# Mutating a minibinder against NADH-quinone oxidoreductase subunit C

The target is NADH-quinone oxidoreductase subunit C from *Herpetosiphon aurantiacus*.

Target sequence: MIDRATLEQRVSAQFPTVRIGDESGDLCLTVERQQLPALAGWLRDEPDLAFTFLNQLCGVDYLGRDPRFEVVVHLTSFQNKMRVTLHIEVPEADPTIPTLARLFPTANFQERETYDMFGIIFTGHPGLERILMPEDWLGHPQRKDHPLGYEEVAFTHNEDWIYANKPFAKE

Starting binder: MTELEKVLQEMMAASAPHMSEEEREDMYRFWEKKEYPQAIVYLYGPAKAHARKQGKPPDASPETWKKFLDYYDELMS

All structures and binding outcomes here are computed predictions, not measurements.

## P37L+V41N+K56R+L69K

P37L+V41N+K56R+L69K leaves predicted affinity about level, so the starting design remains the incumbent. In binder helix 3, Leu37 keeps proline's contact with target Phe78 but loses Phe53. Binder Asn41 trades valine's packing against target Asn55 for a hydrogen bond to the Leu54 backbone, which may offset the losses.

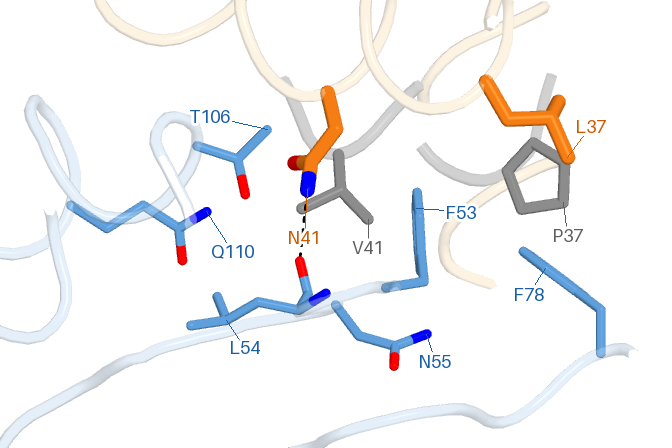
V41N and P37L near target Phe53, Leu54 and Phe78, with old side chains gray, new ones orange and target residues blue. Throughout, dashed lines are the polar contacts of just the one model drawn; the discussion ignores those that don't recur across predictions.

## E23W+V41S+Y42M+K48M

Predicted affinity decreases sharply with E23W+V41S+Y42M+K48M. In the incumbent, Glu23 and Lys48 form salt bridges with target Arg112 and Glu113, while binder Val41 and Tyr42 together cover target Phe53, Thr106 and Phe109. The candidate cannot be placed reliably, plausibly because charge pairing and packing are disturbed at once.

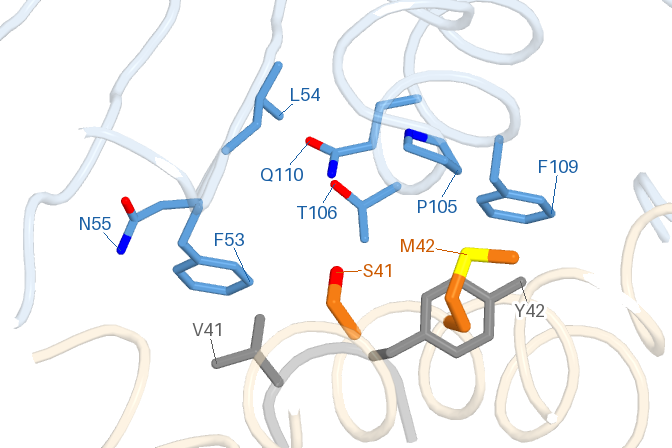
V41S and Y42M beside target Phe53, Thr106 and Phe109.

## E23A+V41L+Y44F+A51F

E23A+V41L+Y44F+A51F is predicted to destabilize the complex greatly. Binder helix 2 again loses the carboxylate facing target Arg112, and helix 3 gains bulk where Val41 and Ala51 meet target Phe53 and Trp161, respectively. No dependable binding geometry emerges, and no single mutation can be blamed.

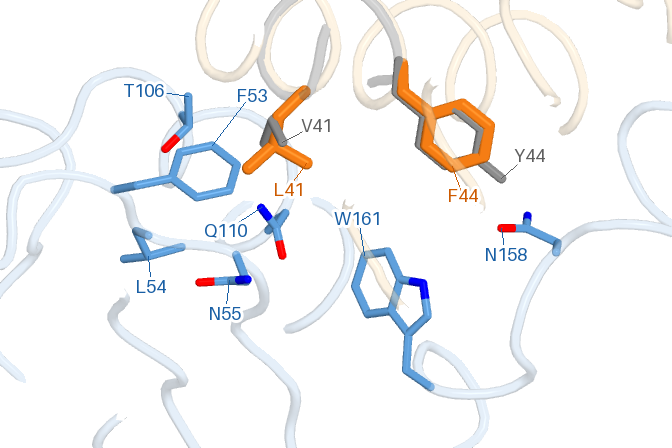
V41L and Y44F near target Phe53 and Trp161, with the old binder overlaid on the new pose.

## G45F+A51M+P57V+M76Y

With G45F+A51M+P57V+M76Y, predicted affinity hardly moves and the incumbent stays. Binder Phe45 reaches target Gln110, while Tyr76 in helix 4 gives up methionine's contact with target Gln56 but hydrogen-bonds to the Asn55 backbone and meets Trp161 and Ile162. Losses elsewhere, including binder Arg52's salt bridge to target Glu113, may cancel these gains.

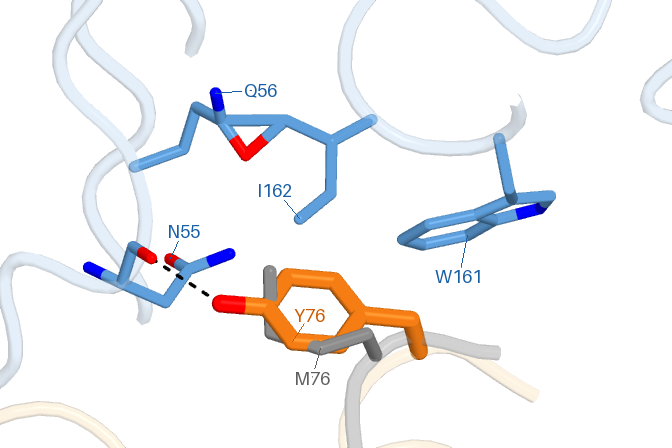
M76Y among target Asn55, Gln56, Trp161 and Ile162, with the old binder superimposed.

## R52H

R52H alone is predicted to leave stability essentially unchanged and is not retained. Histidine gives up arginine's salt bridge to target Glu113 and rests against Tyr163, Ala164 and Pro167. Binder Lys48 also loses its bridge as the pose shifts, so new packing apparently can compensate for charge pairing.

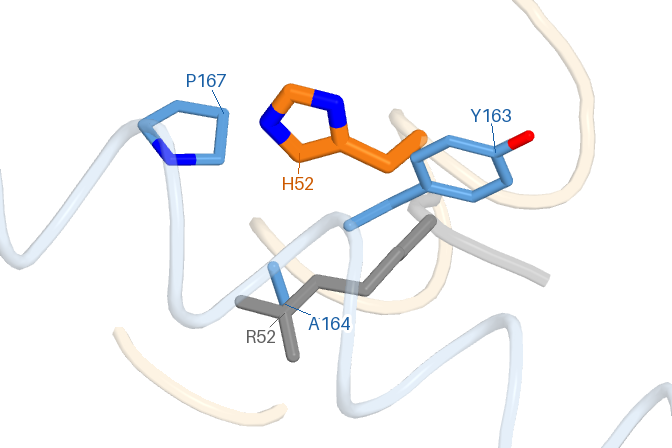
R52H beside target Tyr163, Ala164 and Pro167, with the old binder superimposed.

## Y44V+R52L+K53Q+Q54H

Predicted affinity decreases slightly for Y44V+R52L+K53Q+Q54H, all in helix 3. Binder Leu52 replaces the salt bridge with packing against target Thr156 and Tyr163. Meanwhile binder Glu23, Tyr42 and Pro46 separate from target Phe109, and uncovering that ring may contribute to the decline.

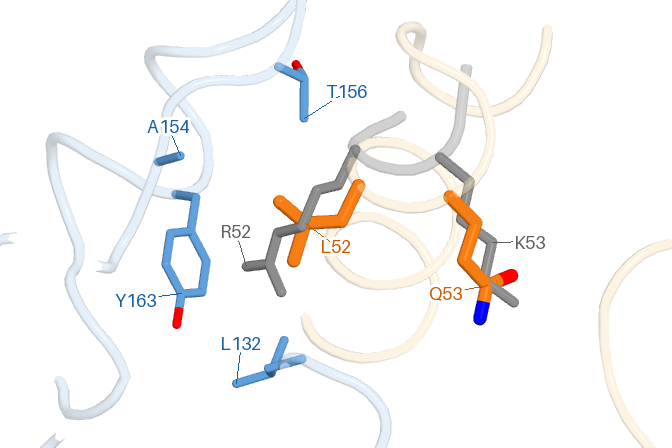
R52L and K53Q near target Thr156 and Tyr163, with the old binder superimposed.

## P37L+Q38N+Y42F+K56R

P37L+Q38N+Y42F+K56R is predicted to destabilize the complex. Binder Leu37 and Asn38 preserve their predecessors' contacts, but Phe42 holds only target Pro105 and Thr106, losing Phe109. Binder Phe30 and Val41 also shed contacts and Arg52 loses its salt bridge, suggesting a generally looser fit.

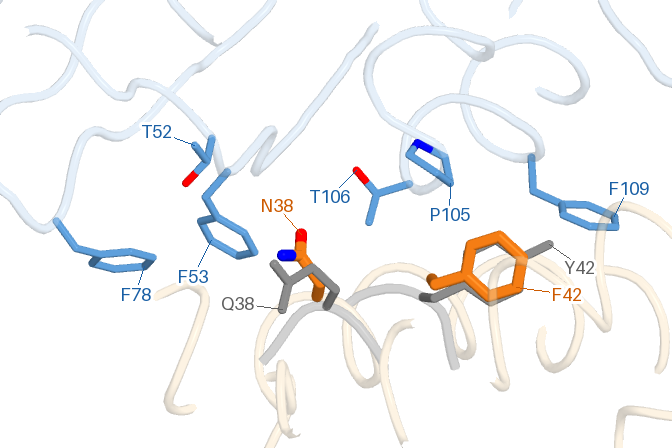
Y42F and Q38N with target Phe53, Pro105, Thr106 and Phe109.

## W65L

Predicted affinity increases with W65L, and this candidate becomes the incumbent. Trp65 in binder helix 4 lies against target Trp161, whereas leucine has no lasting target contact. In the shifted pose, binder Tyr44 takes up Trp161, binder Lys48 meets target Leu132, and binder Glu22 pairs with target Arg102. The benefit therefore seems indirect, with the smaller side chain letting the partners settle differently.

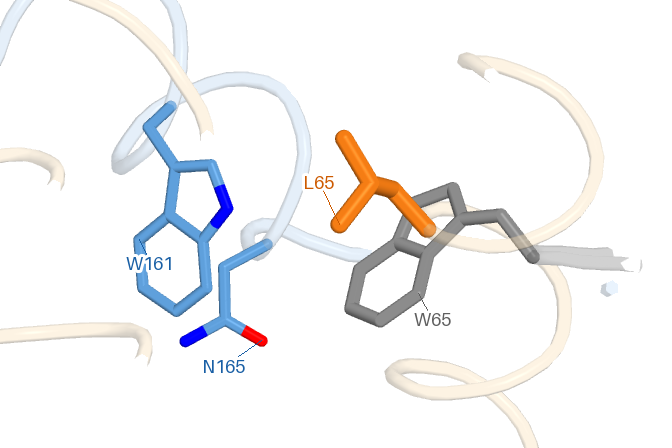
W65L near target Trp161 and Asn165.

## Q38H+Y44R+L69Q+M76N

Q38H+Y44R+L69Q+M76N makes little difference to predicted affinity and is set aside. Binder His38 keeps glutamine's packing and adds a hydrogen bond to the target's Thr52 backbone. Possibly offsetting this, binder positions 44 and 69 release target Trp161, and binder Asn76 only grazes target Gln56, which methionine contacts steadily.

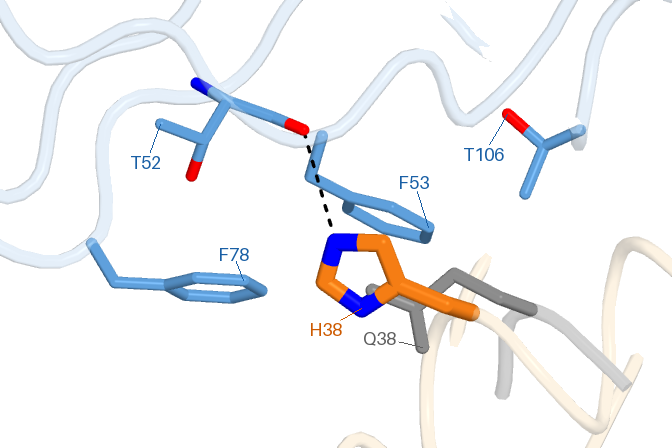
Q38H beside target Thr52, Phe53 and Thr106.

## F30S+K48I+P57K+M76Q

A large decrease in predicted affinity follows F30S+K48I+P57K+M76Q. The binder loses the Phe30 ring that covers target Pro105 and Thr106, the Lys48 charge that pairs with target Glu113, and nonpolar side chains facing target Trp161 and Gln56. Its modelled placement is too uncertain to show which loss matters most.

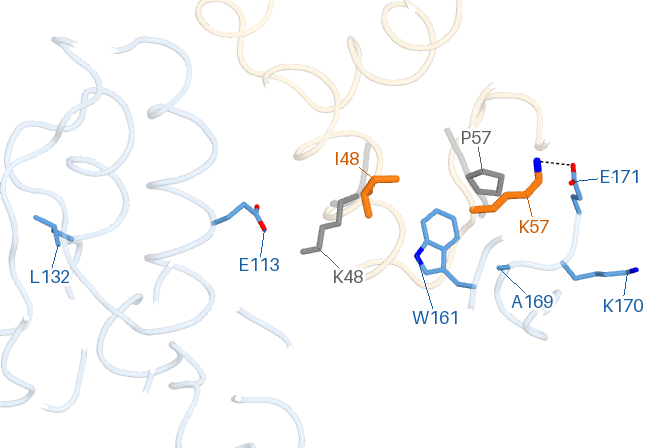
P57K and K48I with target Glu113, Leu132 and Trp161.

## Q38N+K56L+K66R+L69F

Predicted affinity decreases with Q38N+K56L+K66R+L69F. Binder Asn38 retains glutamine's contacts and Arg66 gains target Phe168, but binder positions 44, 48 and 69 all leave target Trp161. This is the second decline involving Q38N, which casts suspicion on the shorter amide, although its own contacts offer no explanation.

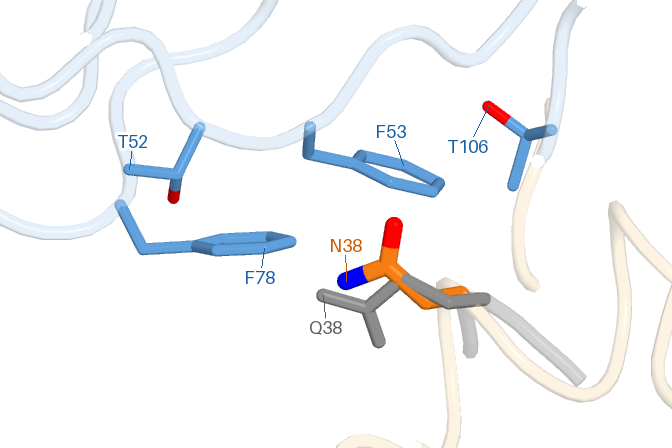
Q38N beside target Thr52, Phe53 and Thr106.

## S15L+P46A+A49D+L69Q

S15L+P46A+A49D+L69Q is predicted to stabilize the complex, and all four mutations are carried forward. In helix 3, Asp49 exchanges alanine's contact with target Ile131 for packing against Phe109 and a salt bridge to Arg112. Binder Arg52 now pairs with target Asp116, and binder Ala46 keeps proline's contact with Phe109. Since binder Leu15 and Gln69 lack persistent contacts, charge complementarity is a plausible, though unisolated, cause.

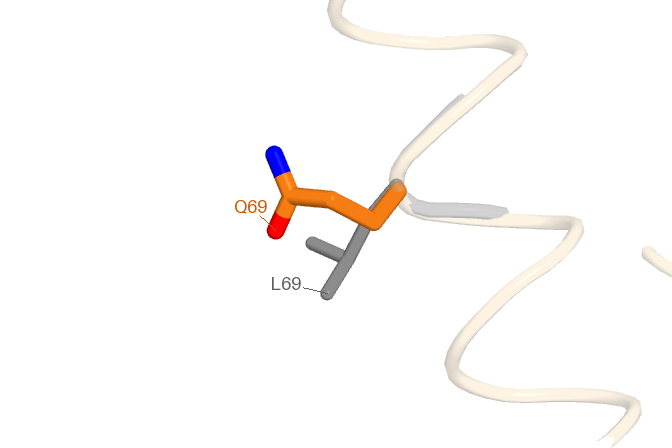
L69Q with the old binder superimposed and no target residue near enough to draw.

## G45F+R52T+K53W+M76H

Predicted affinity holds roughly steady under G45F+R52T+K53W+M76H, leaving the incumbent in place. Binder Trp53 removes a positive charge near target Arg112 and hydrogen-bonds to Lys144 and Asp145, while binder Phe45 covers target Phe109 and Gln110. Binder Thr52, however, forfeits the bridge to target Asp116, perhaps balancing these additions.

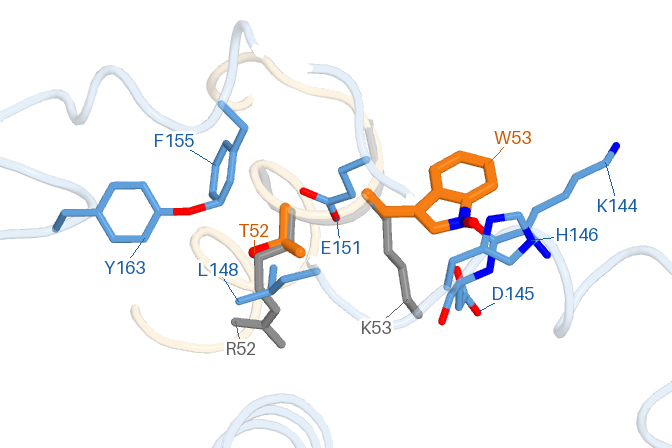
R52T and K53W near target Lys144, Asp145 and Glu151, with the old binder superimposed.

## P37L+Y42F+D49A+L65W

P37L+Y42F+D49A+L65W is predicted to be about neutral and is not kept. Binder Leu37 and Phe42 maintain the existing packing, so the tyrosine hydroxyl appears dispensable here. Binder Ala49 loses the bridge to target Arg112, while the restored Trp65 finds target Phe155, Asn158 and Ile162. Tryptophan's effect may thus depend on its surroundings.

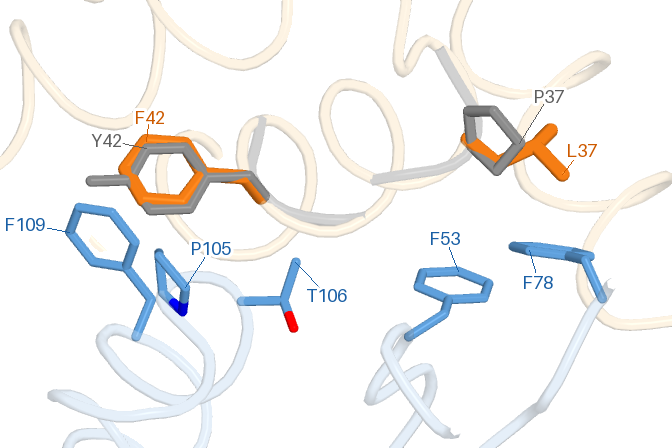
Y42F and P37L against target Phe53, Phe78 and Phe109, with the old binder superimposed.

## Q38H+K48R+Q54Y+K56R

Predicted affinity increases slightly with Q38H+K48R+Q54Y+K56R, giving a new incumbent. Binder His38 again adds a hydrogen bond to the target's Thr52 backbone. Binder Arg48 preserves lysine's bridge to target Glu113, now joined by binder Arg52, while Tyr54 and Arg56 make no sustained contact. The added polar contacts may explain the gain, perhaps limited by binder Asp49 approaching the like-charged target Asp116.

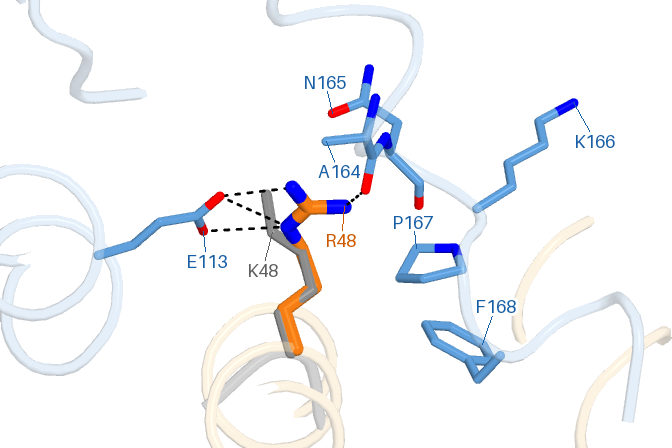
K48R near target Glu113 and Phe168, with the old binder superimposed.

## What this target wants from a binder

The best design combines S15L+Q38H+P46A+K48R+A49D+Q54Y+K56R+W65L+L69Q, and its predicted affinity is far above that of the start.

Final binder: MTELEKVLQEMMAALAPHMSEEEREDMYRFWEKKEYPHAIVYLYGAARDHARKYGRPPDASPETLKKFQDYYDELMS

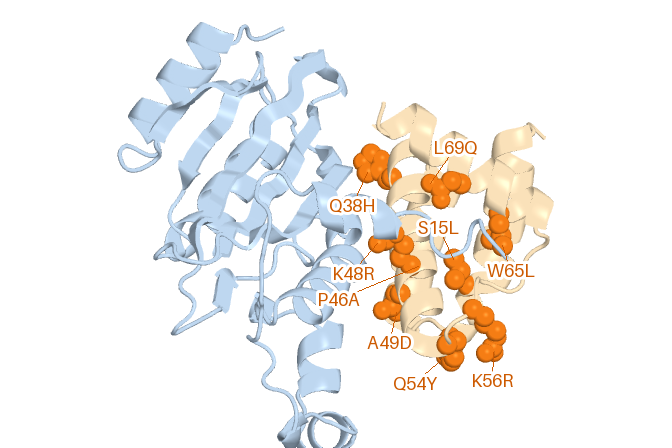
The final complex, with the target pale blue, the binder pale orange and side chains that differ from the start as orange spheres.

The predictions favor nonpolar packing from binder helices 2 and 3. Aromatic rings at positions 30 and 42 cover target Pro105 and Thr106, proline or leucine at 37 meets target Phe78, and valine at 41 meets target Phe53. Binder positions 23, 42, 46 and 49 surround target Phe109, and histidine at 38 can bond to the target backbone.

They also favor complementary charges: acids at binder position 22 for target Arg102 and at 23 and 49 for Arg112, with bases at binder 48 and 52 for target Glu113 and Asp116. Position 52 tolerates replacement when other contacts form, and leucine outperforms tryptophan at 65 in the one isolated comparison.

The predictions argue against removing binder Glu23, Phe30, the ring at 42 or the charge at 48, and against asparagine at 38 or serine or leucine at 41, although each warning comes from combined mutations. Extra aromatic contacts at 45, 53 or 76 bring no net predicted gain in the combinations tried.